The target is a peptidase A2 domain-containing protein from unclassified Deltaproteobacteria, possibly just one domain of it.

Target sequence: MADFKYELLKGVPFLTAIITGKHLQFSGRFIVDTGAAMTIIRTPRIDALGYSANEALRVFNVESVIGKEKGYTIRIKKFEIFNKYFDDFEVAALDLPSHYHIDGLIGMNVLGQFDWCMHPKEDIISLR

Starting nanobody, numbered sequentially along the chain: QVQLQESGGGLVQAGGSLRLSCAASGSTFSDRVMGWYRQAPGKQRELLASIFSDGSTAYADSVKDRFTISRDNAKNTVYLQINSLKPEDTAVYYCNSYSDYRFSESDRYWGQGTQVTVSS

This is the structural model for those sequences.
């Protein structure tokens, strides 16, 4: 069992993940989102890692009251979180609201690989 | 509309350093991803470093130990510090800008470039 301390911003847990693209790497802040089937990375960050929609595995639309958003899925070189590496990892690229200062959402294609629990009074997520 | 102006290039001996600057005008600088690319004769343009609106950075593996990107939002300027220069670093260096909020290729802008020449 390993414990990972998270931060809170406006009551929302953030964790740091490392994302490796073709030749570039960055460290980003991600919300834990059990309601998301797939991990999402904001499209400007995917572009800065050397990828584009031309390399998409799938293209999809998301509709909202303010309009339509286009997203795509893409396989990135590596996603690292919880001291684990996820190589050749499929993520969704999608624009997200910038007012949270987040780089993406950690979805169930990461979280579902662990038995985990959250300890809010200690700001810890525990994995096994 | 965004306009970008690079400066700070020139001739330098191997092992030396240069600081490149890119001044931006025409839109909200603090909301943009700023990047540095280079292109040597006969080669494709390559991405070297990006700095995001929140100040976080990404670097190409080939330069991460020698190059540092930074920004000054008060001056609408992005910098690239390039150290321990090698003849292989000889290229035209380009500044690039796009929105960190809503990605669009039509909102991507380039400077005209500044030449860096590294002599042995």
């Amino acid at each position: 069992m390993a414990d990972f301390k998270y931060e809170l911003l406006k009551g929302v847990p953030f964790l740091t993940a490392i994302i490796t693209g073709k030749h570039l790497q960055f460290s980003g802040r991600f919300i834990v989102d059990t309601g998301a089937a797939m991990t999402i990375i904001r499209t400007p960050r995917i572009d800065a890692l050397g990828y584009s929609a031309n390399e998409a595995l799938r293209v999809f639309n998301v509709e909202s009251v303010i309009g339509k958003e286009k997203g795509y899925t893409i396989r990135i070189k590596k996603f690292e979180i919880f001291n684990k590496y996820f190589d050749d990892f499929e993520v969704a690229a999608l624009d997200l609201p910038s007012h949270y200062h987040i780089d993406g959402l950690i979805g169930m294609n990461v979280l579902g690989q662990f038995d985990w629990c959250m300890h809010p009074k200690e700001d810890i997520i525990s994995l096994r | 509309q965004v306009q970008l102006q690079e400066s700070g290039g020139g001739l330098v001996q191997a092992g030396g350093s240069l600081r490149l600057s890119c001044a931006a005008s025409g839109s909200t600088f603090s909301d943009r991803v700023m990047g540095w690319y280079r292109q040597a004769p006969g080669k494709q343009r390559e991405l070297l470093a990006s700095i995001f609106s929140d100040g976080s950075t990404a670097y190409a593996d080939s330069v991460k130990d020698r190059f540092t990107i930074s920004r000054d939002n008060a001056k609408n300027t992005v910098y690239l510090q390039i150290n321990s220069l090698k003849p292989e670093d000889t290229a035209v260096y380009y500044c690039n800008s796009y929105s960190d909020y809503r990605f669009s290729e039509s909102d991507r802008y380039w400077g005209q470039g500044t030449q860096v020449t590294v002599s042995s």

Every structure and binding change here is a computational prediction, not an experimental observation.

## Positions 33 and 108

What do V33->L in CDR1 and R108->G in CDR3 do to the starting design, the first reference?

Predicted affinity falls sharply, and the mutant has no reliable modelled placement. V33 only grazes the target's P44, whereas R108 forms a salt bridge with the target's D47. Losing that charge pair is a plausible cause, though neither mutation is tested alone.

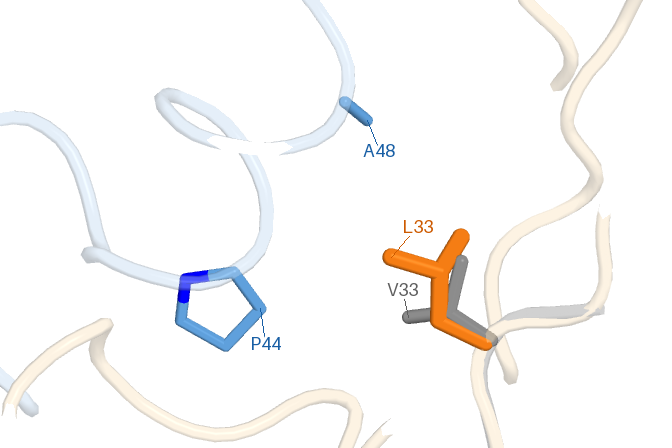
V33->L laid onto the reference pose near target P44 and A48, with the old side chain gray, the new orange and target residues blue. Each close-up shows one of several predicted models, with close polar atoms joined by dashes; the text goes by what most predictions agree on, which may be fewer bonds.

## Positions 52 and 101

How do F52->L in CDR2 and Y101->F in CDR3 fare?

The mutant ranks worse. F52 rests against the target's R45 and A48, but the smaller leucine keeps only R45. F101 merely brushes the target's S98, where tyrosine packed, and the binder's S56 loses its hydrogen bond to R45. A new backbone hydrogen bond from F103 to the target's D95 apparently cannot compensate.

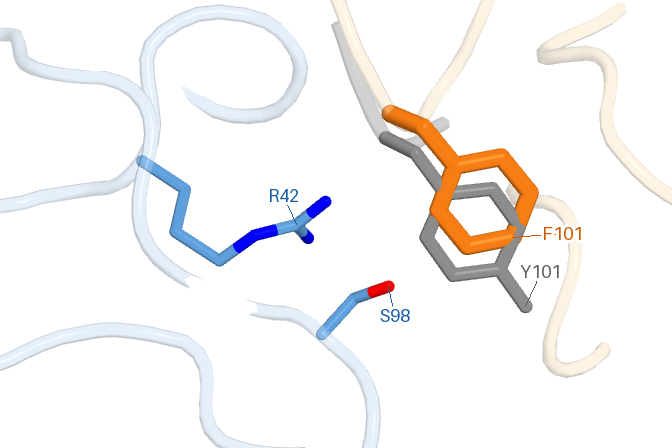
Y101->F with target R42 and S98.

## Positions 33 and 103

What about V33->I with F103->Q in CDR3?

The ranking is about unchanged, so the reference stays. Isoleucine reaches further than valine, packing against the target's P44 and A48. Glutamine keeps the phenylalanine's contact with target T43, gives up P44 and D47, and bonds to D95 through its backbone. The binder's S56 and Y98 also lose hydrogen bonds, so gains and losses may cancel.

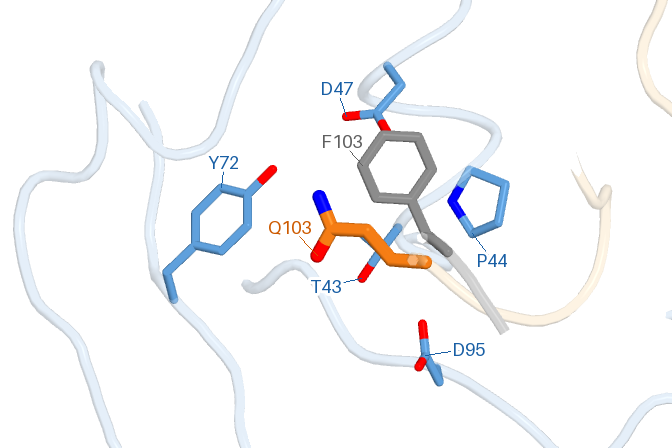
F103->Q with target T43, P44, D47, Y72 and D95.

## Positions 52 and 102

What follows from F52->W and R102->H?

This pair ranks far worse, and its position on the target is uncertain. Tryptophan may be too bulky beside the target's R45 and A48. Histidine, short and mostly neutral, is unlikely to keep R102's salt bridge with the target's E69.

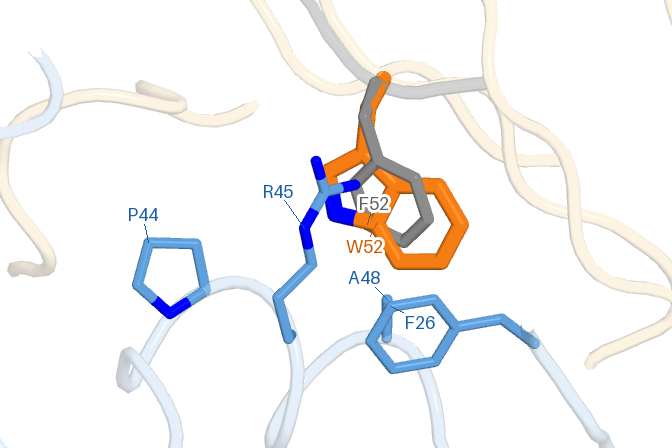
F52->W with target F26, P44, R45 and A48.

## Positions 52 and 59

How does CDR2 respond to F52->Q and Y59->M?

Predicted affinity falls, and no dependable complex emerges. Y59 only skims the target's H23, L24 and Q25. The likelier cost is trading F52's ring, which lies against target R45 and A48, for a polar amide.

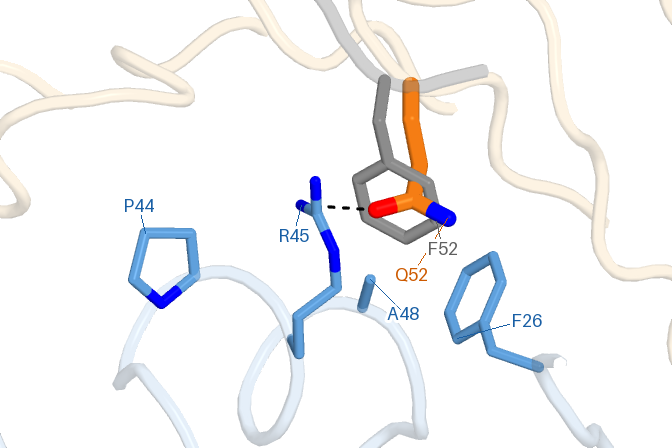
F52->Q with target F26, P44, R45 and A48.

## Positions 98 and 100

What happens in CDR3 with Y98->N and D100->F?

The mutant ranks far worse and cannot be placed with confidence. In the reference, Y98 packs and hydrogen-bonds with the target's P44 and D47, while D100 forms salt bridges with target R42 and R45. Phenylalanine offers those arginines no countercharge, and asparagine has less reach than tyrosine.

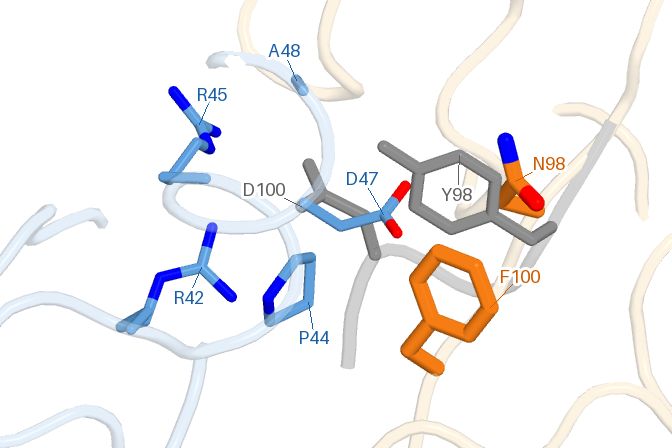
D100->F and Y98->N laid onto the reference pose, with target R42, P44, R45, D47 and A48.

## Positions 98 and 103

Where do the aromatic swaps Y98->W and F103->Y lead?

Predicted affinity falls. Tryptophan keeps the hydrogen bond to the target's P44 backbone and adds packing on A48, but loses the hydrogen bond to D47. Y103 retains target T43 and gains a backbone bond to D95 while leaving P44 and D47. The larger rings may fit this patch less well.

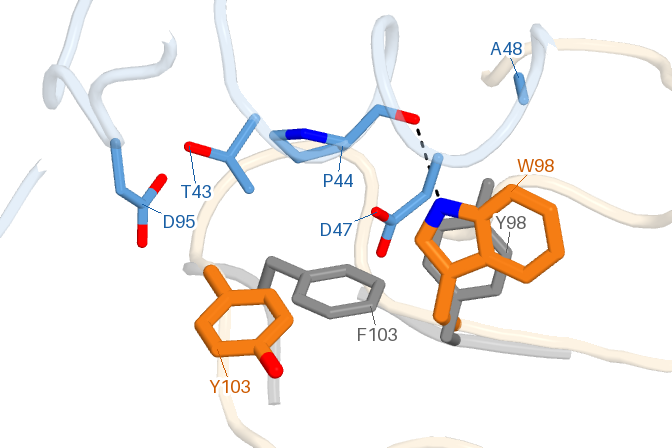
Y98->W and F103->Y with target T43, P44, D47, A48 and D95.

## Positions 57 and 100

What is the effect of T57->F in CDR2 with D100->Y?

Predicted affinity drops steeply, leaving no trustworthy bound arrangement. T57 has little contact with the target's Q25 and F26. Suspicion falls more on position 100, where a bulky neutral ring replaces the carboxylate pairing with target R42 and R45.

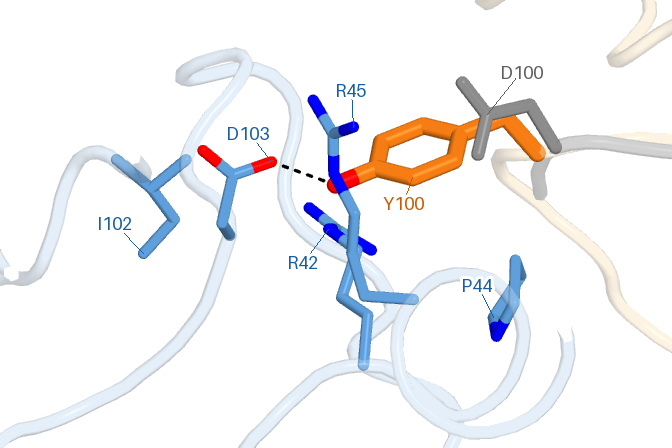
D100->Y with target R42, P44, R45, I102 and D103.

## Positions 98 and 108

How do Y98->I and R108->H compare with the reference?

They rank far worse, with no reliable model of the complex. Both original residues engage the target's D47. Isoleucine's side chain cannot hydrogen-bond and histidine is a poor salt-bridge partner, so that aspartate probably loses both interactions.

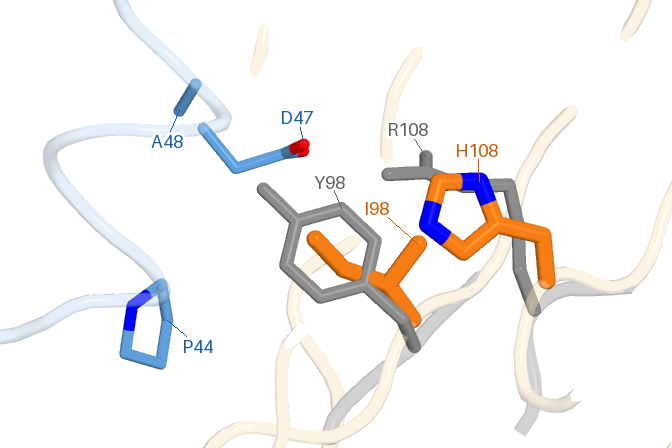
Y98->I and R108->H laid onto the reference pose, with target P44, D47 and A48.

## Positions 101 and 102

What comes of Y101->R with R102->L?

The mutant ranks worse. R101 abandons the tyrosine's packing on target S98 and only grazes R42, a like charge. L102 exchanges the salt bridge with target E69 for packing on D95, a poor chemical match for leucine. The binder's S56 also loses its bond to target R45.

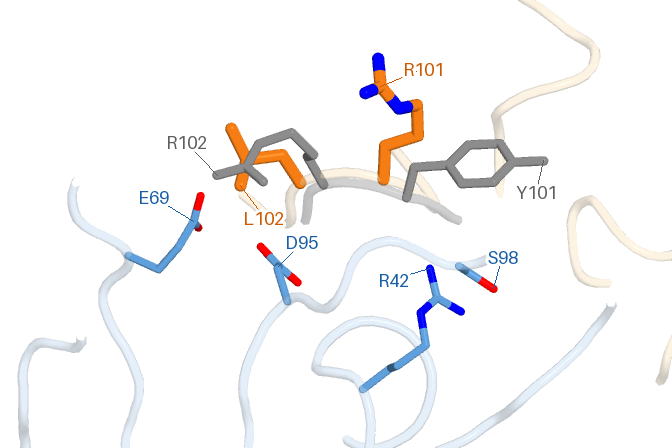
Y101->R and R102->L with target R42, E69, D95 and S98.

## Positions 101 and 108

And if Y101->R is paired with R108->G?

Predicted affinity falls a long way, and the placement is uncertain. The ring against target S98 and the charge facing D47 both go. The previous mutant could still be placed with R101, which suggests that losing R108 adds to the damage.

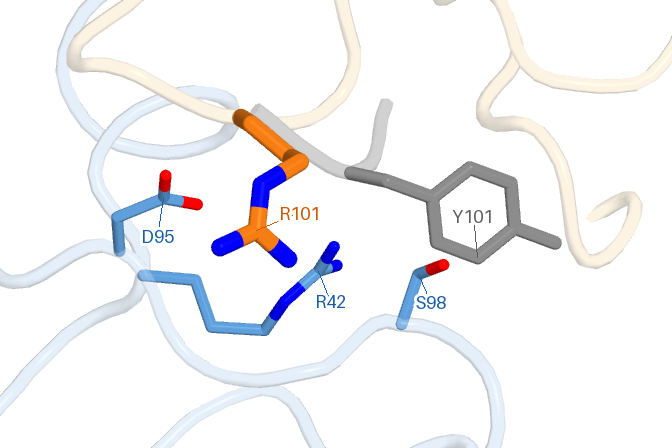
Y101->R with target R42, D95 and S98.

## Positions 100 and 103

What do D100->N and F103->E bring?

They rank far worse and yield no convincing complex. Asparagine keeps aspartate's shape but lacks the charge that suits the target's R42 and R45. Glutamate puts a negative charge where phenylalanine lay against target D47, so repulsion may contribute.

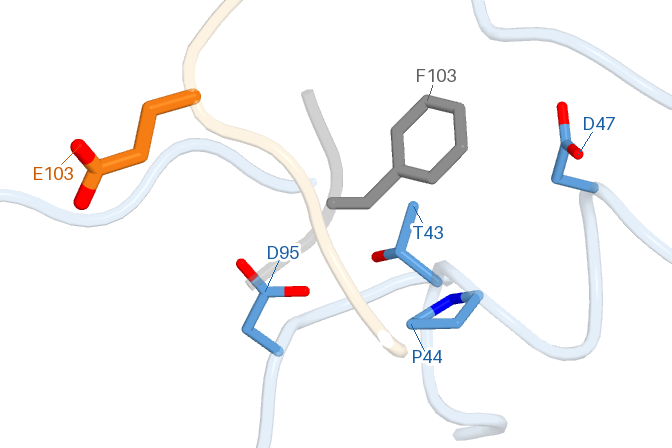
F103->E laid onto the reference pose, with target T43, P44, D47 and D95.

## Positions 52 and 100

How does the binder take F52->Q and D100->Q?

Predicted affinity plunges, with no secure placement. Both original residues contact the target's R45, one by packing and the other by charge. Glutamine probably reproduces neither role, nor D100's salt bridge to target R42.

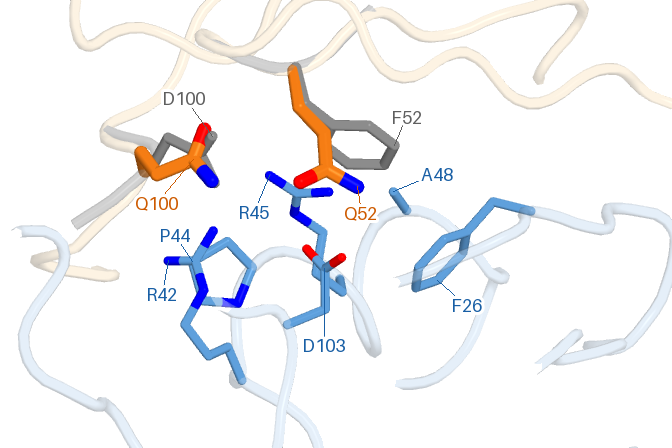
F52->Q and D100->Q laid onto the reference pose, with target F26, R42, P44, R45, A48 and D103.

## Positions 99 and 102

What changes with S99->N and R102->S in CDR3?

The ranking holds roughly level, and the reference is kept. Position 99 only skims the target's P44 either way. S102 loses the salt bridge to target E69, S56 loses its bond to R45, and the binder's F103 gains a backbone bond to D95. The E69 bridge therefore looks dispensable here.

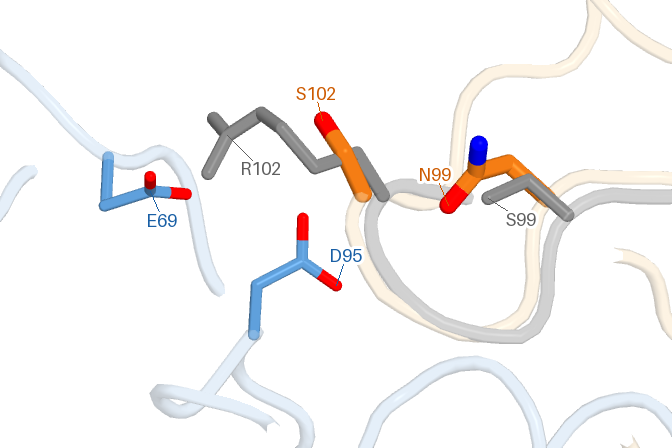
R102->S and S99->N with target E69 and D95.

## Positions 58 and 98

What results from A58->Y in CDR2 and Y98->F?

This mutant ranks far worse and finds no dependable position. A58 sits against the target's L24, where tyrosine may not fit. Phenylalanine lacks the hydroxyl that lets Y98 hydrogen-bond to target P44 and D47. Either change could be responsible.

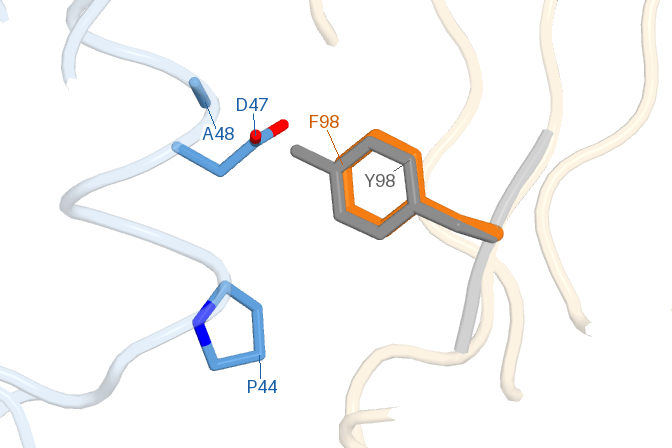
Y98->F laid onto the reference pose, with target P44, D47 and A48.

## Positions 54 and 56

How do D54->G and S56->T play out in CDR2?

Predicted affinity rises, and this mutant becomes the reference. D54 pairs with the target's R45 but also sits near the target's negative D103; glycine removes both attraction and repulsion. T56 trades serine's bond to R45 for a hydrogen bond to target D103 and packing against it and F26.

The binder's A58 also gains target F26, while Y98 loosens its hold on P44 and D47. Relieved repulsion and threonine's extra methyl group may work together, but their shares cannot be separated.

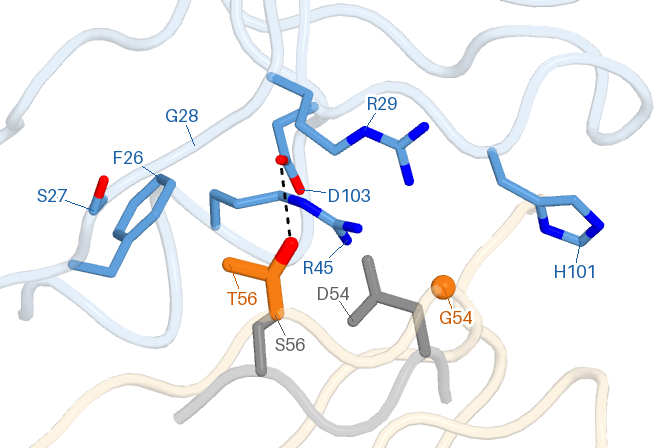
S56->T and D54->G with target F26, S27, G28, R29, R45, H101 and D103.

## Positions 98 and 103

On this reference, what do Y98->Q and F103->M do?

The mutant ranks better and takes over as the reference. Q98 only brushes the target's D47, giving up tyrosine's hydrogen bond there and its packing on P44. Flexible, nonpolar methionine keeps phenylalanine's packing on target T43, P44 and D47, though not the backbone bond to D95.

Meanwhile F52 moves from target A48 to F26, G54 gains a backbone hydrogen bond to target R29, and T56 packs on R29. Slimmer CDR3 side chains may let CDR2 settle closer, although the local contacts alone do not explain the gain.

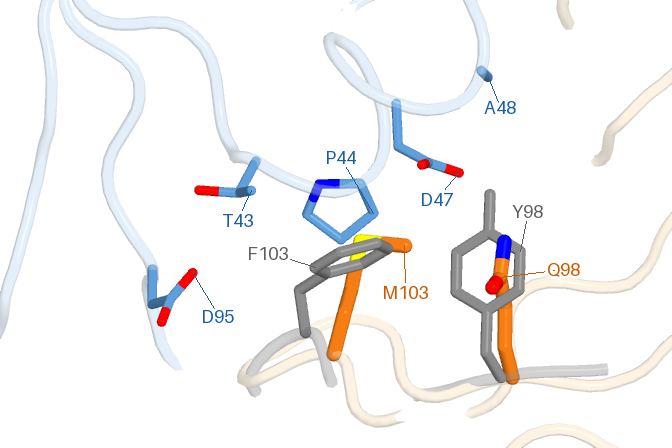
F103->M and Y98->Q with target T43, P44, D47, A48 and D95.

## Positions 100 and 102

What happens with D100->E and R102->L?

Predicted affinity falls sharply and the placement becomes unreliable, so both are discarded. Glutamate keeps the charge facing target R42 and R45 but is longer, while leucine cannot pair with target E69. An earlier mutant with L102 could still be placed, hinting that length matters at position 100.

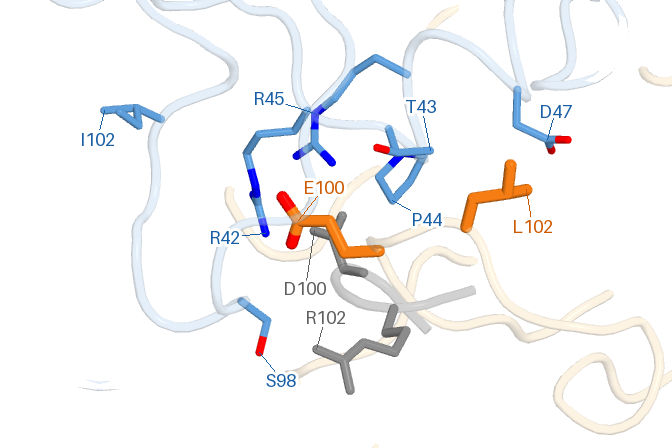
D100->E and R102->L laid onto the reference pose, with target R42, T43, P44, R45, D47, S98 and I102.

## What this target wants

The best design carries D54->G, S56->T, Y98->Q and F103->M. It ranks far better than the start, and its interface is predicted with confidence.

Final sequence: QVQLQESGGGLVQAGGSLRLSCAASGSTFSDRVMGWYRQAPGKQRELLASIFSGGTTAYADSVKDRFTISRDNAKNTVYLQINSLKPEDTAVYYCNSQSDYRMSESDRYWGQGTQVTVSS

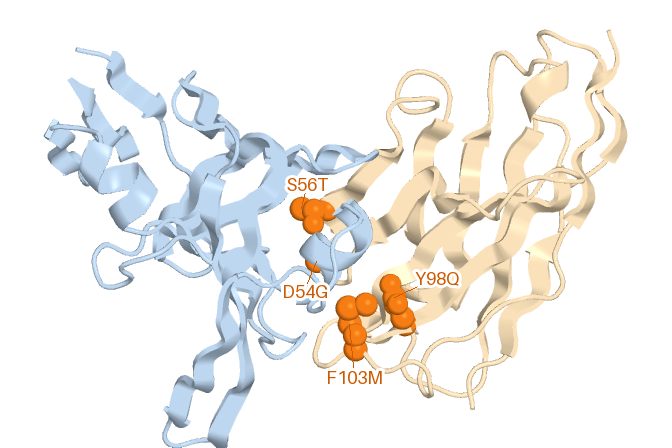
The final complex, with the target pale blue, the binder pale orange and side chains that differ from the start as orange spheres.

The predictions favor aspartate at binder position 100, facing the target's R42 and R45. Every mutant replacing it ranks far worse, though always alongside a second mutation.

In CDR2, they favor phenylalanine at 52 against target F26, P44 and R45, with glycine at 54 and threonine at 56 beside target R29 and D103. Small A58 packs on target F26, and the binder's Y59 and D61 make backbone hydrogen bonds with target Q25 and H23.

In CDR3, they favor methionine at 103 over target T43, P44 and D47, paired with glutamine at 98. Y101 is worth keeping, ending up against target E69, D95, L96 and P97. R102's bridge to E69 appears less important.

The predictions argue against changing F52 or D100, placing an acid at 103, or using asparagine, isoleucine, phenylalanine or tryptophan at 98, at least in the combinations tried. Replacing R108 also looks risky, even though it is not among the final contacts.